Substitutions in a minibinder against a HicB family antitoxin

The target is a type II toxin-antitoxin system HicB family antitoxin from an unclassified Boseongicola.

Target sequence: MPDSFGYPAEITLDEDGRHVVTIPDFGWGATDGATLAEALAEARDLLRELIAGAMREARSLPDPSAPSGQQVLVVPPVQIALKAAFYEAFAGQACRGAASLASSASLRAKCGPC

Starting binder, 94 residues: PEEFEGLSAAEALIKIFRILRGGKDAAPAAAALAPYSEADVRRVMRELDPDGKGRLSSEDFREIADKSRAHPDAFLEALEKLRRRAEELRELRQ

Every structure here is computed, and every binding outcome is inferred from those structures rather than measured.

1. Engineered into the starting binder, glutamate 88 to phenylalanine tightens predicted binding. The glutamate, in helix 5, rests against target Pro2, whereas the ring lies on target Ser4 and Leu73. Covering that leucine with a nonpolar group probably helps, and this mutant becomes the parent sequence.

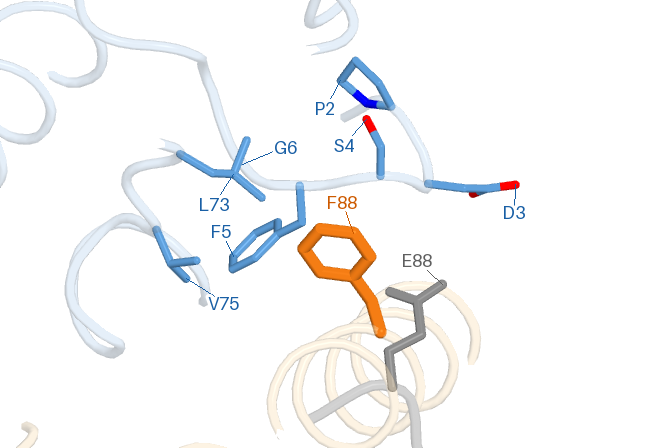
Glutamate 88 to phenylalanine near target Pro2, Ser4 and Leu73, with the old side chain gray, the new one orange and target residues blue. Each close-up shows one of several predicted models, with close polar atoms joined by dashes; some don't hold up in repeat predictions, and the text doesn't count them.

2. With aspartate 73 to glutamate, predicted binding comes out about equal to that of the parent sequence. The longer helix 5 side chain packs against target Gln93, which the aspartate only grazes. The extra contact seems to be worth little, and Asp73 stays.

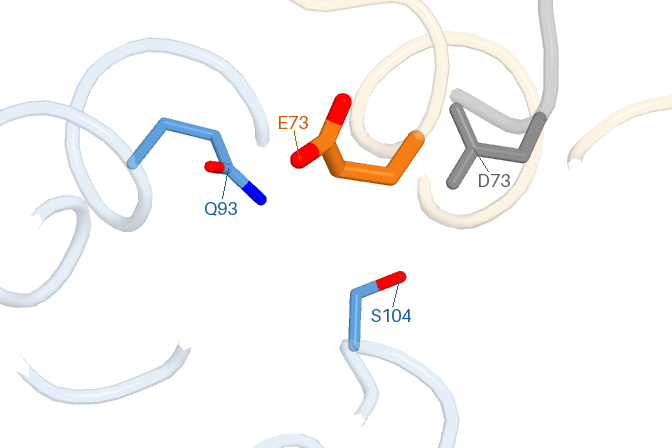
Aspartate 73 to glutamate, with target Gln93 and Ser104.

3. For arginine 85 to leucine, the prediction is flat. In helix 5, the arginine lies against target Phe5 and Ala85 and hydrogen-bonds to the backbone of target Ala81. Leucine merely brushes target Ser4, Phe5, Val75 and Ala81. Its nonpolar character may offset the looser fit, but it is not adopted.

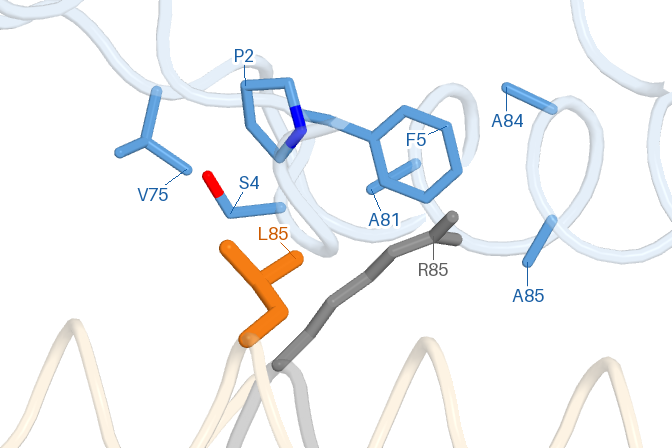
Arginine 85 to leucine, with target Ser4, Phe5, Val75, Ala81 and Ala85.

4. The mutant combining leucine 48 to methionine and phenylalanine 75 to leucine is predicted to bind more weakly than the parent sequence. Met48, in helix 3, makes fuller contact with target Val78, and Leu75, in helix 5, still meets target Phe86, while binder Leu56 loses target Leu82. Giving up an aromatic partner for Phe86 may be the cost, though the two effects cannot be separated. Neither substitution is kept.

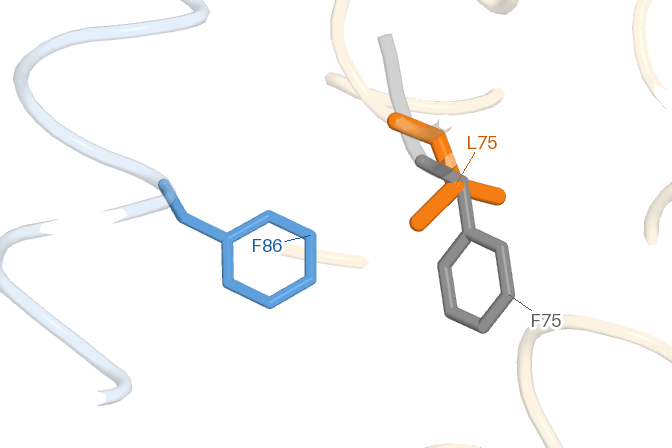
Phenylalanine 75 to leucine, with target Phe86.

5. In the modelled complex, the isoleucine 64 to glutamate mutant binds less favorably than the parent sequence. Both side chains reach from helix 4 to target Phe86, so the contact survives but its chemistry changes. A carboxylate against a phenyl ring probably sheds water without compensation. Ile64 stays.

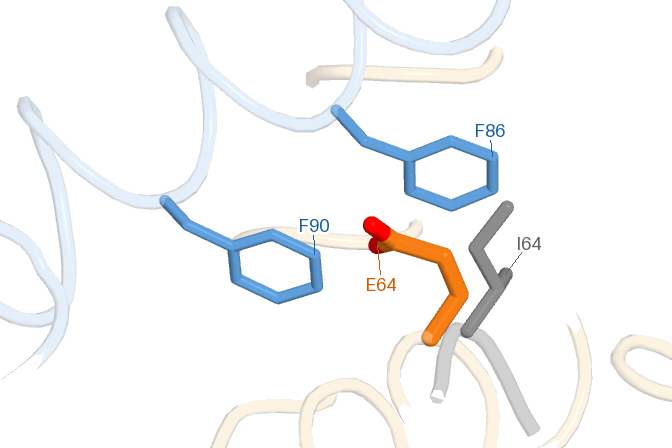
Isoleucine 64 to glutamate, with target Phe86 and Phe90.

6. Introduced into the parent sequence, alanine 9 to leucine strengthens predicted binding. Alanine hardly reaches target Leu82 from helix 1, but leucine fits against target Val78, Gln79 and Leu82. It appears to fill a largely nonpolar gap, outweighing the loss of binder Leu56's contact with target Leu82. Leu9 joins Phe88 in the parent sequence.

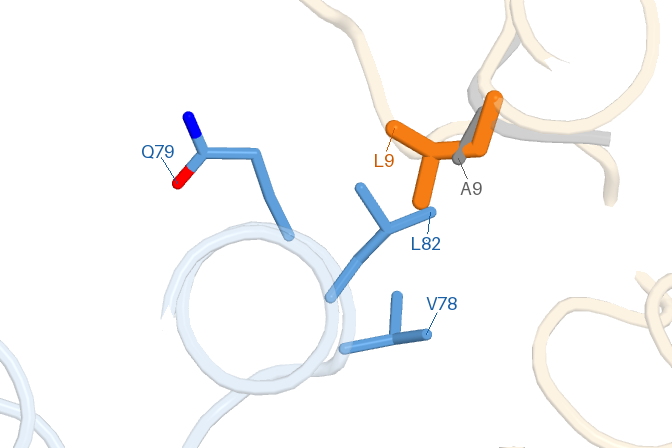
Alanine 9 to leucine, with target Val78, Gln79 and Leu82.

7. With leucine 9 to histidine, computed binding comes out weaker. Histidine touches the same three target residues, but binder Leu13 loses contact with target Leu82. Reaching the site is apparently not enough, and a polar imidazole seems to suit it less well than an aliphatic chain. Leu9 remains.

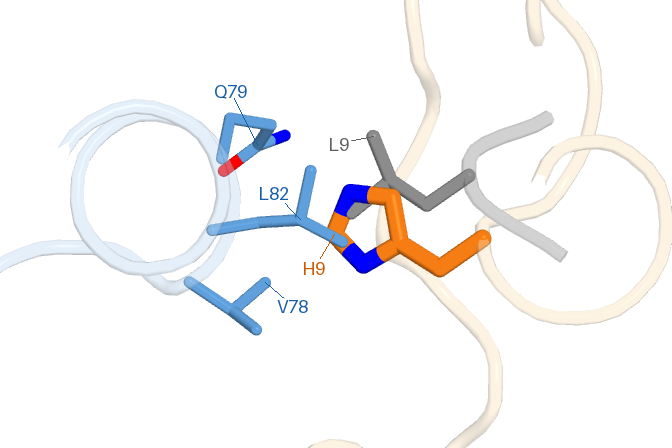
Leucine 9 to histidine, with target Val78, Gln79 and Leu82.

8. The call for lysine 81 to leucine is no change in predicted binding. The helix 5 lysine forms salt bridges with target Asp3 and Glu88, while leucine keeps only the packing on target Ala85. These ion pairs may contribute little once the cost of displacing water is paid. The parent sequence retains Lys81.

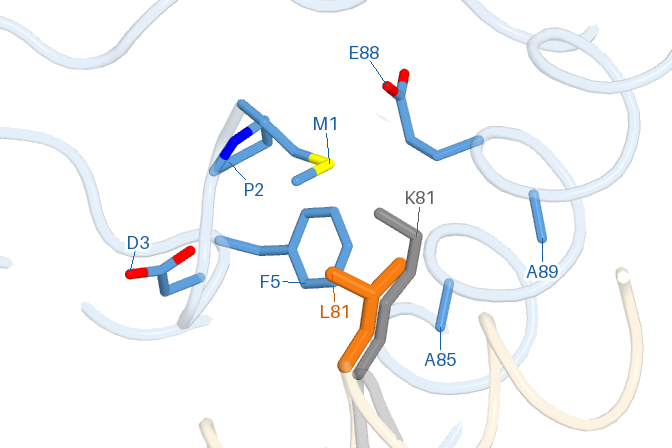
Lysine 81 to leucine, with target Asp3, Ala85 and Glu88.

9. Pairing lysine 67 to arginine with arginine 85 to phenylalanine improves predicted binding. Position 67, in helix 4, lies on target Phe90 either way. Arg85, which in this parent hydrogen-bonds to the backbone of target Ser4 and Pro76, gives way to a ring against target Phe5 and Ala81. Nearby, binder Phe88, Leu89 and Leu92 pick up target Gly6, Val75 and Leu73, respectively. Broader nonpolar packing is a plausible explanation, but neither substitution can be credited alone. Both are carried forward.

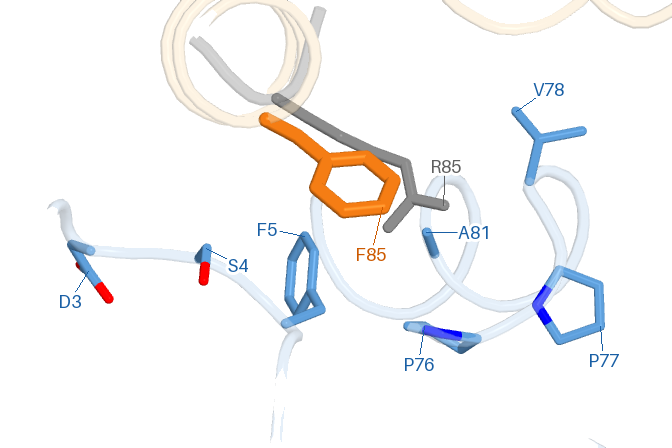
Arginine 85 to phenylalanine, with target Ser4, Phe5, Pro76 and Ala81.

10. In the models, the mutant with aspartate 73 to glutamate and glutamate 77 to serine binds about as favorably as the parent sequence. Glu73 finds no lasting partner. Ser77, also in helix 5, gives up the salt bridge to target Arg96 and most of the contact with target Ala89. That bridge seems dispensable, but neither substitution is taken up.

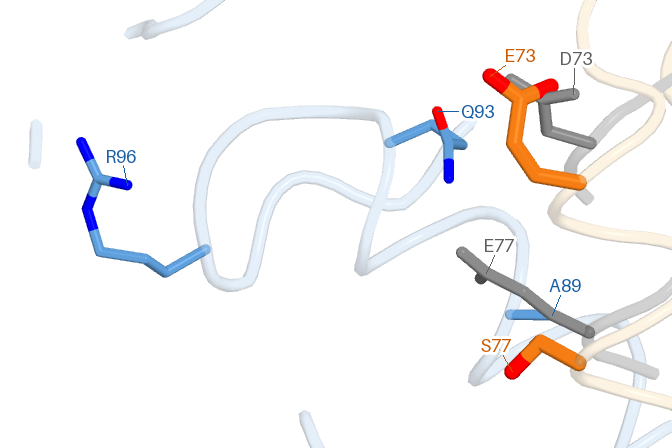
Aspartate 73 to glutamate and glutamate 77 to serine, with target Ala89, Gln93 and Arg96.

11. Built into the parent sequence, lysine 81 to arginine preserves predicted binding. Arginine keeps the salt bridge to target Glu88 and adds packing on target Asp3 and Phe5, while binder Phe88 loses target Gly6. Together with the leucine mutant, this suggests a tolerant position, and lysine stays.

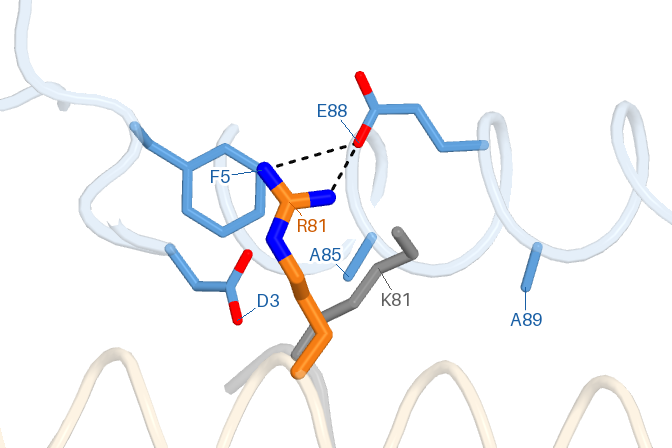
Lysine 81 to arginine, with target Asp3, Phe5, Ala85 and Glu88.

12. With leucine 9 to histidine and leucine 48 to glycine, predicted binding comes out far weaker. His9 loses target Val78 and Gln79 and scarcely meets target Leu82. Gly48 makes a backbone hydrogen bond to target Val78, but binder Asp60 loses its packing on target Lys83. Histidine is already unfavorable alone in an earlier parent, and glycine may add to the damage by loosening helix 3. Both are discarded.

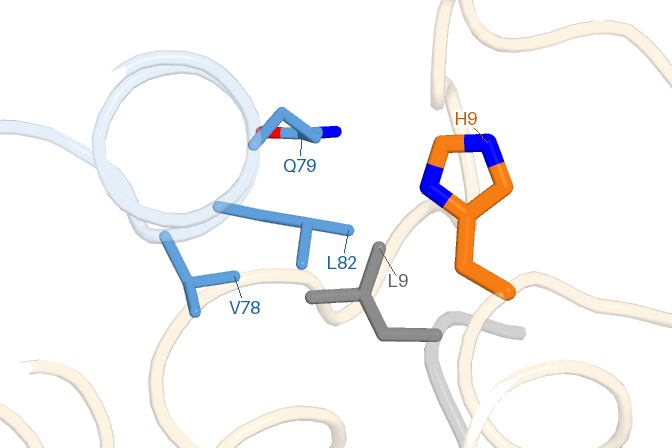
Leucine 9 to histidine in the double mutant, with target Val78, Gln79 and Leu82.

13. For valine 44 to isoleucine with phenylalanine 85 to tryptophan, predicted binding is up. Position 44, in helix 3, has no persistent target contact with either residue. The indole at 85 trades target Ala81 for a wider footprint over target Ser4, Phe5, Gly6 and Val75, taking over Ser4 and Gly6 from binder Phe88. A large aromatic face may suit these loops, although Ile44 could also help from within the binder. Both enter the parent sequence.

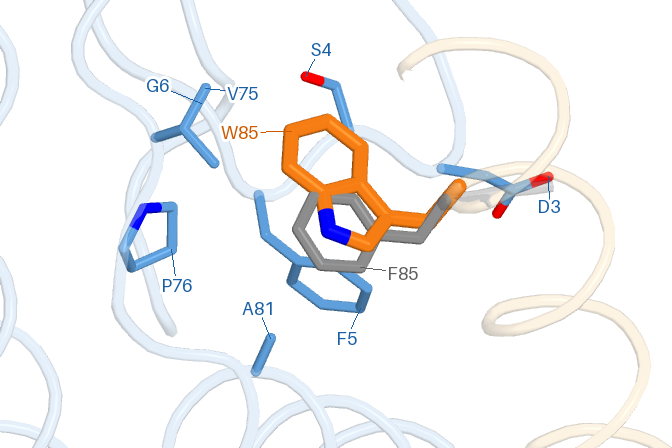
Phenylalanine 85 to tryptophan, with target Ser4, Phe5, Gly6, Val75 and Ala81.

14. Proline 1 to glutamate leaves predicted binding essentially unchanged. Neither residue engages the target from the binder's N-terminal loop, so the new charge has no evident partner. Pro1 stays.

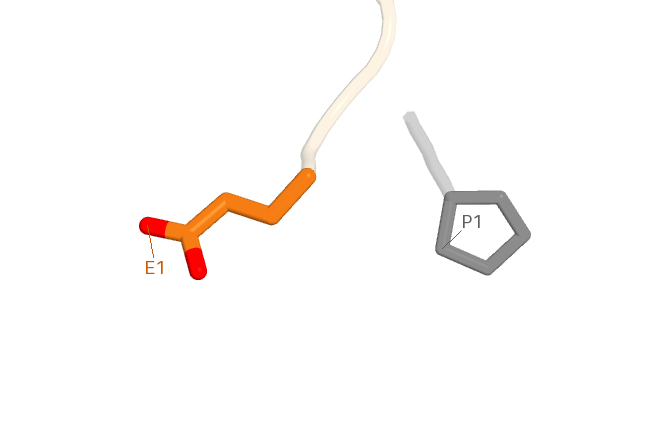
Proline 1 to glutamate, with the old binder laid onto the new pose and no target residue close enough to draw.

15. In the computed complex, the mutant with aspartate 60 to asparagine and leucine 82 to phenylalanine binds far less favorably. Neutralizing position 60, in helix 4, removes the salt bridge to target Lys83. The ring at 82, in helix 5, adds target Phe86 to the existing contacts with target Leu82 and Ala85, but binder Met45 and Lys81 lose contacts. Crowding, the lost charge or both could be responsible, and neither substitution is kept.

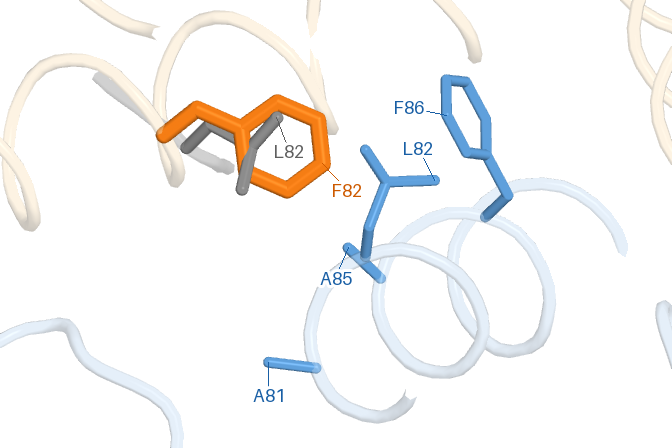
Leucine 82 to phenylalanine, with target Leu82, Ala85 and Phe86.

16. Engineered together into the parent sequence, phenylalanine 75 to histidine and arginine 84 to tyrosine greatly weaken predicted binding. In the parent, these helix 5 residues pack against target Phe86 and form a salt bridge with target Asp3, respectively. The mutant cannot be placed reliably on the target, so its contacts offer no explanation. Phe75 and Arg84 remain.

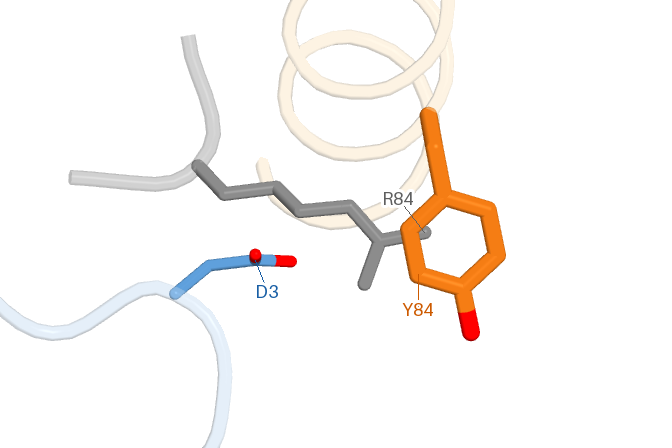
Arginine 84 to tyrosine near target Asp3, with the mutant laid onto the parent's pose.

17. With alanine 78 to valine, modelled binding comes out much weaker. Both residues face target Ala85 and Phe86 from helix 5, but the surroundings shift: despite some new contacts elsewhere, binder Met45 loses target Leu82, and binder Lys81 loses target Asp3 and Ala85. The branched side chain is probably too bulky for such close helix packing. Ala78 stays.

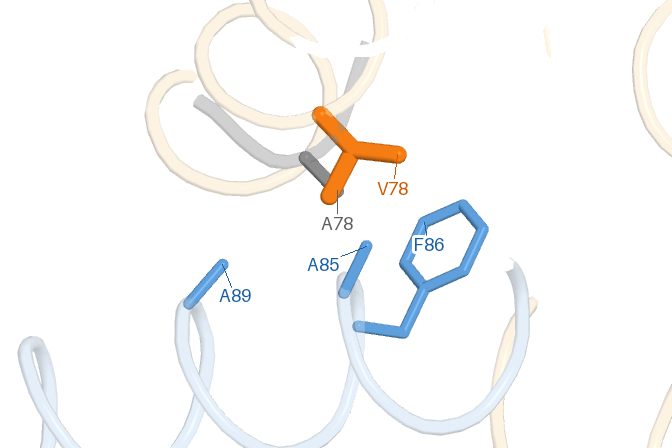
Alanine 78 to valine, with target Ala85, Phe86 and Ala89.

18. The prediction for leucine 56 to lysine is flat. This loop residue still packs against target Lys83 and now reaches target Gln79, but it brings like charges together, and binder Asp60 loses its packing on that lysine. Gains and losses may roughly cancel, and Leu56 is retained.

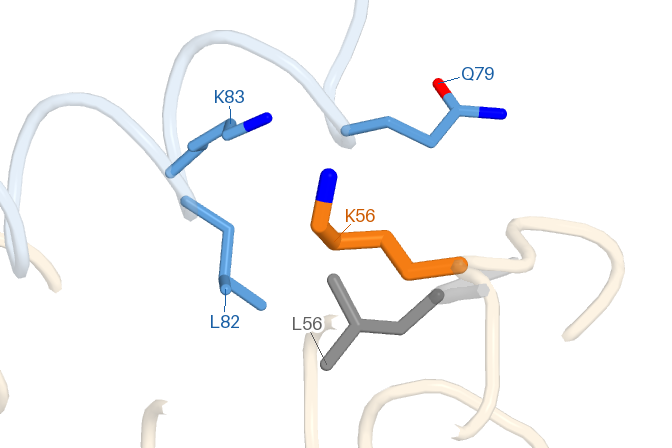
Leucine 56 to lysine, with target Gln79, Leu82 and Lys83.

The best design is mutant 13, which differs from the start by Leu9, Ile44, Arg67, Trp85 and Phe88. It is predicted to bind far better than the starting binder, with a confidently modelled interface.

Final sequence: PEEFEGLSLAEALIKIFRILRGGKDAAPAAAALAPYSEADVRRIMRELDPDGKGRLSSEDFREIADRSRAHPDAFLEALEKLRRWAEFLRELRQ

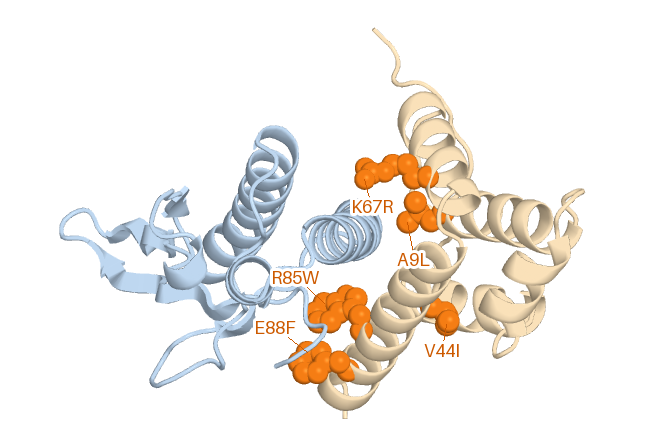
The whole final complex, with the target pale blue, the binder pale orange and the side chains that differ from the start as orange spheres.

The predictions favor well-fitted nonpolar coverage of two regions of the target. Along the helical surface from target Val78 to Phe90, they favor leucine at binder position 9, a hydrophobic residue at 64 and a small alanine at 78. Binder Phe75 and Leu82 also pack here and are best retained, although their replacements come only in double mutants. Over target Ser4, Phe5, Gly6, Leu73 and Val75, the models favor aromatic rings: phenylalanine at binder position 88 and, with less certain attribution, tryptophan at 85.

Binder positions 1, 56, 73, 77 and 81 tolerate the substitutions tried, and the salt bridges from 77 and 81 appear optional. Those from binder Asp60 to target Lys83 and from binder Arg84 to target Asp3 are safer kept, since each is lost in a double mutant with much weaker predicted binding. The models argue most clearly against a polar side chain at binder position 9, a charge at 64 and added bulk at 78.